Client: The surface this antibody Fv covers is a stretch of strands and adjoining loops on a lipocalin-like domain-containing protein from Mesoflavibacter.

The target sequence is: MYFNRLLLVLLCFTLWSCSNDDDNTTTDNNILIGKWLRSDYDNTYEHSIHFEDNDFGYTADKHTTAEGIVSTAISFDWSVSNNKITLVFDSHTIISNYSFTENGNLIINDLSTLEFIKQ

The starting design is: VH: QVQLVQSGAEVKKPGASVKVSCKASGYNINFYSINWVRQATGQGLEWMGWMNLRGGFTGYAQKFQGRVTMTRNTSISTAYMELSSLRSEDTAVYYCARDVLPYLFSFDHAMGVWGQGTTVTVSS VL: QSVLTQPPSVSAAPGQKVTISCSGSSSNIGYFDVYWYQQLPGTAPKLLIYSNDERPSGIPDRFSGSKSGTSATLGITGLQTGDEADYYCGTSDISLNGDAVFGGGTKLTVL

Structure prediction before any mutation:
């Protein structure tokens, strides 16, 4: 059995909050943790970006078809420093400015022109 | 060099469990998934499931659901497949294999790198 | 029984061309990309083709793949005695929740 649902990925990680090792750079880390849905979603397609503890993250594409849901996900390592987010994929690295809109939506300038909505 | 090195041959009695290891090297294990595939003598290939080492995300073939457990120890770059309630029909060579593409999750299981295989014999 | 159907054997002389067919259904080859493996006796499978027609690094261009509808084909030109092996097609099947499925294999004999 494979899992097309992203919820199981969240259950595979231990609660990071049991470790007390914060500094000021973790404030944006805490805000970023979670699922962010790209604003162009519709009934058949969603693109999301997920930030997890321990530098782990992934992008996911979800397609809803007549036969069911077909999903893919690509992992990255991530960090934030000096108002930039770094996403390290197997084949390439994105270093980008990022910001939050008044509504709390995430913009990652060199990743997408579209806003990401916290879920 | 990208390599998958498996544990040695096992002889088991019916009802026992077997745990096969697969040590990965030569690539960034955080970006790729490991599959498990078995092959009985003179038979074709049978997919058992996959696991992503970084996230611990798994998918098991329906035939093996409830009997197979895939785990990992990321500090030593090693994946494990455990098959319980063994029967004589489980006698096979068990392979680990890495997907060619760096997906955390996908239906595309083209396997570019294979371990050498682990023979598991189940007999009374 | 294998989900994907392959001829049990094919043969051709050195230097010739052979094709190996793989027949499936709308739930597998009709939905997902096809890949091909070569398995020499006593060894693990080796990936020859993925994404229907892509070759991994190190696979010579005399190996080719194609897909049409619910069928796929592996082509091998310039046959060498070292090509004598079992060949398996594979894909995924949505009716089996995306499980990987394989053909039963084709034994290639180079005469």
């Amino acid at each position: 059995m494979y899992f097309n649902r992203l919820l199981l990925v969240l259950l595979c990680f231990t609660l990071w909050s049991c470790s007390n090792d914060d500094d000021n750079t973790t404030t944006d880390n805490n805000i970023l943790i979670g699922k962010w849905l790209r604003s162009d979603y519709d009934n058949t397609y969603e693109h999301s970006i997920h930030f997890e503890d321990n530098d782990f993250g992934y992008t996911a594409d979800k397609h809803t078809t007549a036969e069911g849901i077909v999903s893919t996900a690509i992992s990255f390592d991530w960090s934030v420093s000096n108002n930039k987010i770094t996403l390290v994929f197997d084949s390439h690295t994105i270093i980008s400015n990022y910001s939050f809109t008044e509504n709390g939506n995430l913009i990652i300038n060199d990743l997408s022109t579209l806003e990401f909505i916290k879920q | 060099q990208v390599q998958l090195v498996q544990s040695g041959a096992e002889v088991k009695k019916p009802g026992a469990s077997v745990k096969v290891s697969c040590k990965a090297s030569g690539y960034n294990i955080n970006f790729y998934s490991i599959n498990w595939v078995r092959q009985a003598t003179g038979q074709g290939l049978e997919w058992m499931g996959w696991m992503n080492l970084r996230g611990g995300f798994t998918g098991y073939a329906q035939k093996f659901q409830g009997r197979v457990t895939m785990t990992r120890n990321t500090s030593i770059s090693t994946a494990y497949m455990e098959l319980s309630s063994l029967r004589s029909e489980d006698t096979a060579v068990y392979y680990c294999a890495r997907d060619v593409l760096p997906y955390l999750f996908s239906f595309d299981h083209a396997m570019g790198v294979w371990g050498q295989g682990t023979t598991v014999t189940v007999s009374s | 029984q294998s989900v994907l159907t392959q001829p049990p054997s094919v043969s051709a002389a050195p230097g010739q061309k052979v094709t190996i067919s793989c027949s499936g259904s709308s739930s597998n080859i009709g939905y997902f990309d096809v890949y091909w493996y070569q398995q020499l006796p006593g060894t693990a499978p080796k990936l020859l083709i993925y994404s229907n027609d892509e070759r991994p690094s190190g696979i010579p261009d005399r190996f080719s793949g194609s897909k049409s509808g619910t069928s796929a084909t592996l082509g091998i030109t310039g046959l060498q005695t070292g090509d004598e092996a079992d060949y398996y097609c594979g894909t995924s099947d949505i009716s089996l929740n995306g499980d990987a499925v394989f053909g039963g294999g084709t034994k290639l004999t180079v005469l």

Consultant: All structures and binding outcomes here are predictions, with no experiment behind them. Numbering is sequential along each chain. Binder residues are marked heavy or light; the rest are the target's.

Client: The first candidate is heavy F31→N in CDR-H1. The phenylalanine rests against S75, F76, V88, F89 and D90.

Consultant: Predicted affinity falls. Asparagine hydrogen-bonds to S75 and D90, which probably cannot repay the loss of the ring's hydrophobic contacts.

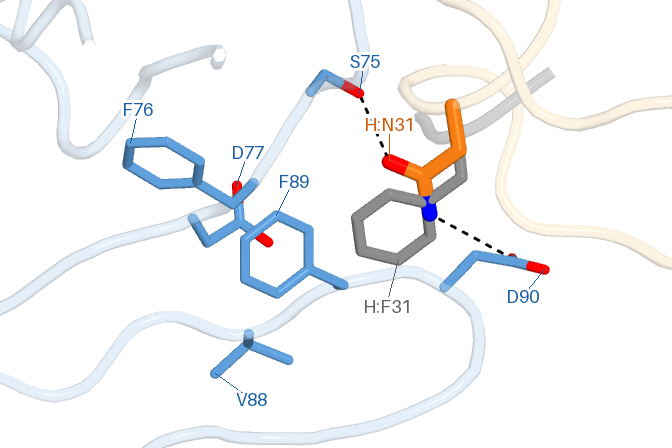
Heavy F31→N is shown near S75, F76, V88, F89 and D90, with the old side chain gray, the new orange and target residues blue. Only one of the repeated predictions is pictured each time, with dashes for its possible hydrogen bonds; the text follows the consensus of the predictions, so the two can differ.

Client: What about heavy Y103→G with light Y31→L? The heavy tyrosine lies on T72 and I74, the light one on E67.

Consultant: Computed binding drops sharply, and the binder can no longer be placed reliably. Glycine removes a ring and may loosen CDR-H3, but this pair alone cannot assign blame.

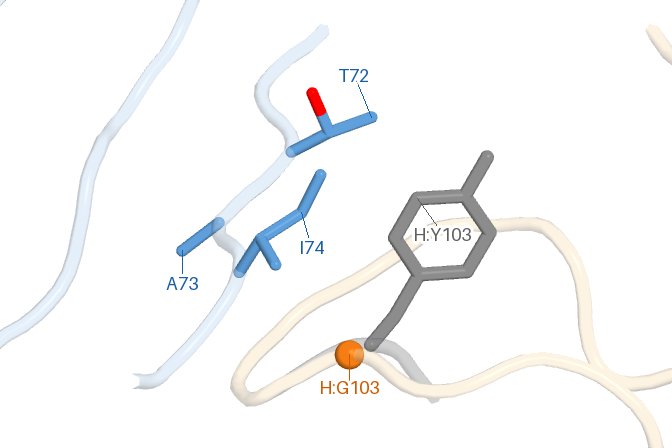
Heavy Y103→G is shown with T72, A73 and I74.

Client: And light I94→A, in CDR-L3, where isoleucine touches E67?

Consultant: It is predicted to bind more weakly. Alanine hardly reaches E67, so the isoleucine's bulk seems useful.

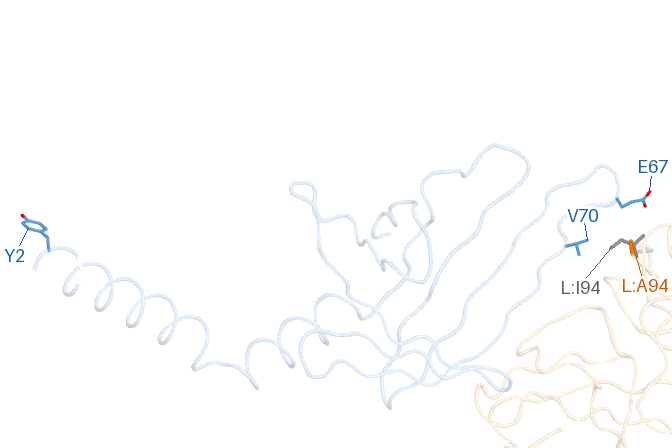
Light I94→A is shown with E67 and V70.

Client: Light Y31→S replaces the CDR-L1 tyrosine lying against E67.

Consultant: Predicted affinity is about level, and the working design keeps tyrosine. Serine only grazes E67, so that contact looks dispensable. This points toward heavy Y103→G as the earlier problem, though leucine could behave differently from serine.

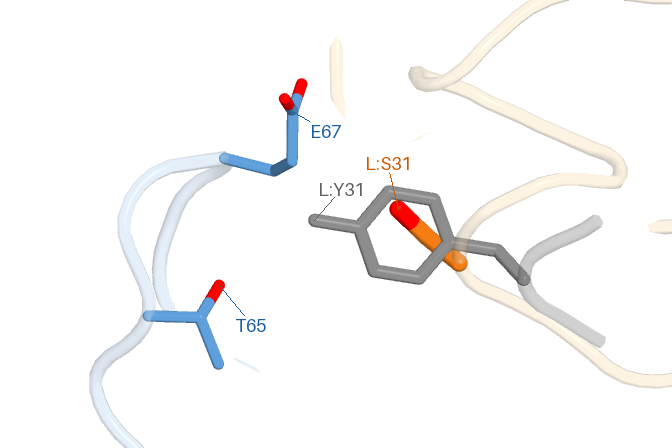
Light Y31→S is shown with T65 and E67.

Client: What does heavy F107→P do? That CDR-H3 ring sits on V70.

Consultant: Predicted affinity rises, and this becomes the working design. Proline touches both V70 and T72, and its restricted backbone may steady the loop.

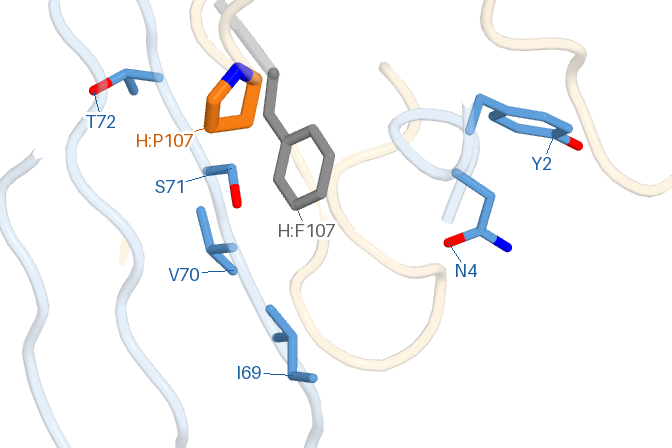
Heavy F107→P is shown with I69, V70, S71 and T72.

Client: Next is heavy G55→V in CDR-H2, where glycine scarcely meets F56.

Consultant: Computed binding hardly moves, so glycine stays. Valine reaches F56, but other contacts go, including heavy R54's hydrogen bond to the N54 backbone. Gains and losses may cancel.

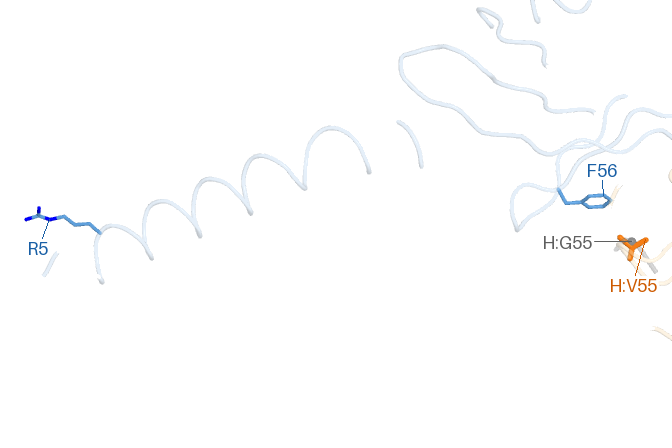
Heavy G55→V is shown with R5 and F56.

Client: How about heavy P102→G with light I94→E? The proline leans on D90, and the isoleucine now meets T65, E67 and V70.

Consultant: The calculation strongly disfavors the pair. The binder shifts, and glycine leaves D90 and just brushes I74. Glutamate hydrogen-bonds to the G68 backbone but sits near the likewise negative E67. Repulsion, a looser loop or both could be responsible.

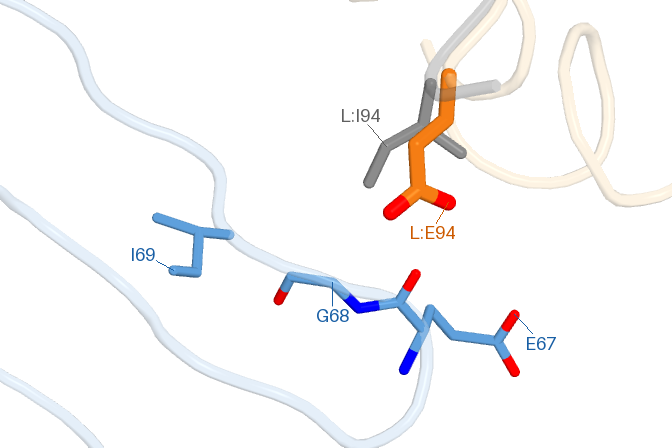
Light I94→E is shown with E67, G68 and I69, the old binder overlaid on the new pose.

Client: Heavy V100→A trims a CDR-H3 residue with no lasting target contact.

Consultant: It is predicted to bind worse. Alanine makes none either, so contacts don't explain this; valine may support the loop's shape.

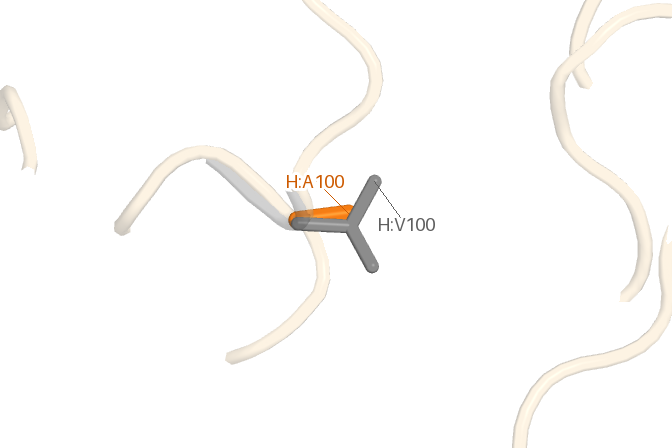
Heavy V100→A is shown with no target residue close enough to draw.

Client: And heavy N30→Y with heavy F31→I? The asparagine's backbone hydrogen-bonds to S75, while the ring covers S75, V88, F89 and D90.

Consultant: Predicted affinity falls steeply, and no trustworthy pose emerges. This fits a need for the aromatic ring, although the new tyrosine could also disturb CDR-H1.

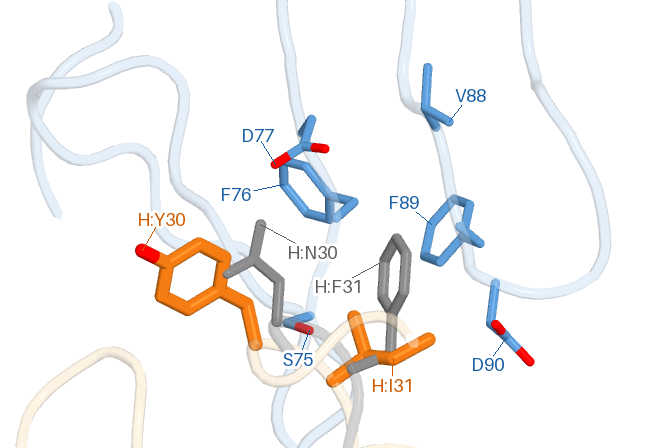
Heavy N30→Y and F31→I are overlaid on the earlier pose, near S75, V88, F89 and D90.

Client: Another candidate pairs heavy T58→W with heavy F105→M. The threonine has no stable target contact; the phenylalanine lies along S71, T72 and A73, with a backbone-to-backbone hydrogen bond to A73.

Consultant: Computed binding is essentially unchanged, and neither is kept. Tryptophan stays off the target, while methionine preserves those contacts, suggesting this ring is replaceable. Heavy R54 trades its salt bridge with D77 for one with E52.

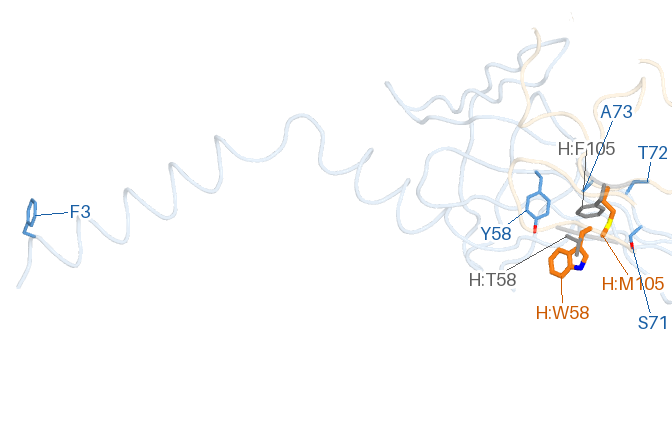
Heavy T58→W and F105→M are shown with Y58, S71, T72 and A73.

Client: What of heavy D99→T? This aspartate at the base of CDR-H3 has no regular partner on the target.

Consultant: It is predicted to bind more tightly and joins the working design. Threonine has no partner either, but heavy Y103 gains contact with T72 and light N97 hydrogen-bonds to the I69 backbone, while heavy P107 leaves T72 and light I94 leaves T65. The benefit is probably indirect, through how the loops settle.

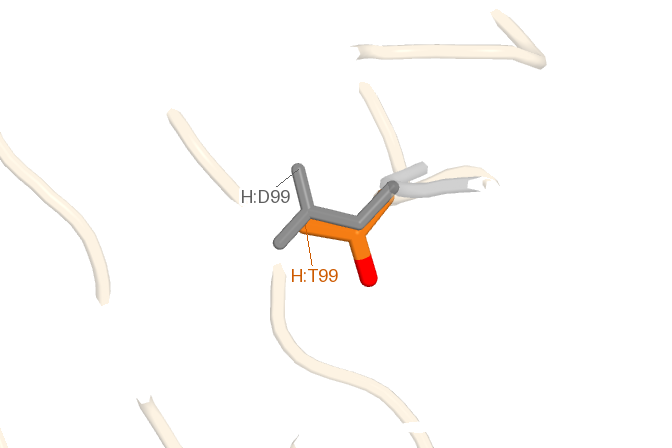
Heavy D99→T is shown with no target residue in drawing range.

Client: Then comes heavy F57→M with heavy L101→N. The phenylalanine touches Y58; the leucine makes no consistent target contact.

Consultant: Computed binding goes up, and both are carried forward. Methionine spans F56 and Y58, asparagine stays off the target, and heavy S106 gains a hydrogen bond to T72. A flexible side chain may fit that aromatic pair better, but either mutation could deserve the credit.

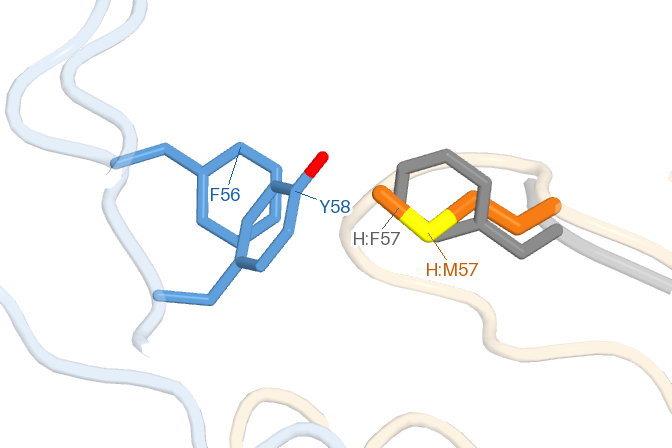
Heavy F57→M is shown with F56 and Y58.

Client: Light S95→R changes a serine that only skims E67.

Consultant: Predicted affinity holds steady, so serine remains. Arginine forms a salt bridge with E67, while heavy P107 loses V70. The cost of stripping water from the charges may offset their attraction.

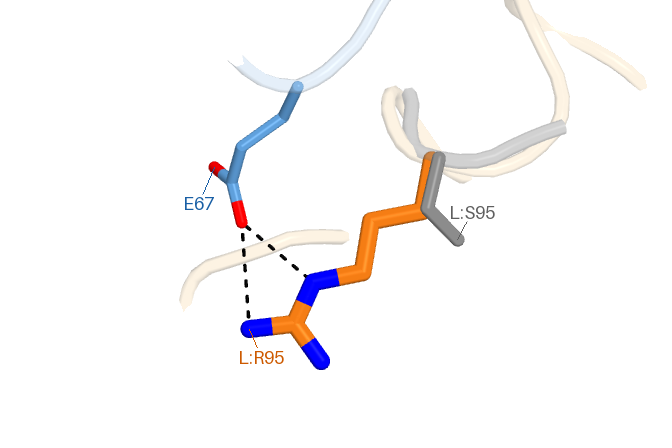
Light S95→R is shown with E67.

Client: What about heavy P102→L with heavy F105→L? They rest on D90 and on S71 through A73, respectively.

Consultant: This candidate is predicted to bind far worse. Heavy L102 still meets D90; heavy L105 keeps the A73 backbone bond but rests only on S71. The heavy S106 bond to T72 and heavy R54 bond to D55 disappear. Losing proline may reshape the loop, though neither mutation is isolated.

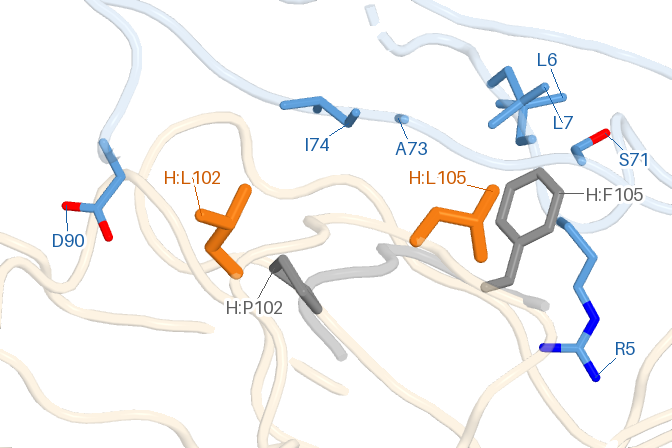
Heavy P102→L and F105→L are shown with S71, A73, I74 and D90.

Client: And heavy L104→Y? The leucine nestles among F56, Y58, A73 and S75, its backbone bonded to that of A73.

Consultant: The calculation disfavors it. Tyrosine keeps those contacts and adds I74, but heavy M57 loses F56 and heavy S106 loses its T72 bond. The larger ring probably crowds its neighbors.

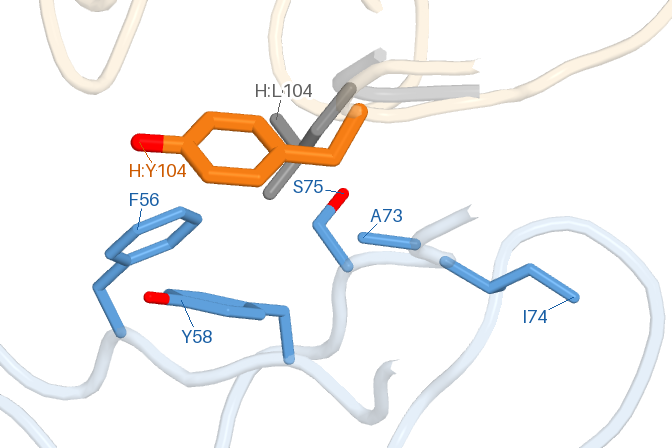
Heavy L104→Y is shown with F56, Y58, A73, I74 and S75.

Client: Which design comes out best overall?

Consultant: The one carrying heavy F57→M, D99→T, L101→N and F107→P. It is predicted to bind far better than the start, with a confidently modelled interface.

Its sequence is: VH: QVQLVQSGAEVKKPGASVKVSCKASGYNINFYSINWVRQATGQGLEWMGWMNLRGGMTGYAQKFQGRVTMTRNTSISTAYMELSSLRSEDTAVYYCARTVNPYLFSPDHAMGVWGQGTTVTVSS VL: QSVLTQPPSVSAAPGQKVTISCSGSSSNIGYFDVYWYQQLPGTAPKLLIYSNDERPSGIPDRFSGSKSGTSATLGITGLQTGDEADYYCGTSDISLNGDAVFGGGTKLTVL

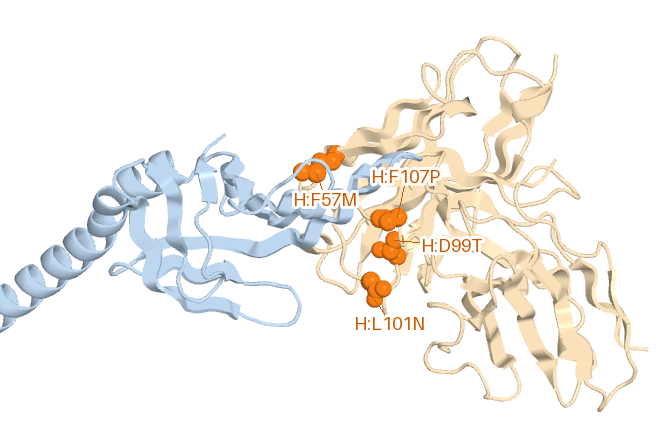
The final complex is shown with the target pale blue, the binder pale orange and side chains that differ from the start as orange spheres.

Client: So what does this target want from a binder?

Consultant: The predictions favor a CDR-H3 running along the V70 to S75 strand, with heavy L104 and F105 backbone-bonded to A73. They prefer leucine to tyrosine at heavy 104 and appear to accept methionine at heavy 105. Heavy Y103 supplies a ring over T72 and I74, heavy S106 a hydrogen bond to T72, and heavy P107 a compact contact with V70. Away from direct contact, they favor threonine at heavy 99 and valine at heavy 100.

Around that loop, they favor an aromatic ring at heavy 31 and a bulky hydrophobic residue at light 94. Heavy R54 pairs with D77, and heavy M57, favored together with heavy N101, covers F56 and Y58. The predictions discourage shrinking heavy F31 or light I94 and, on evidence from paired mutations only, replacing heavy P102 or Y103 or placing an acid beside E67. Added contacts at heavy 55 or light 95 bring no computed gain.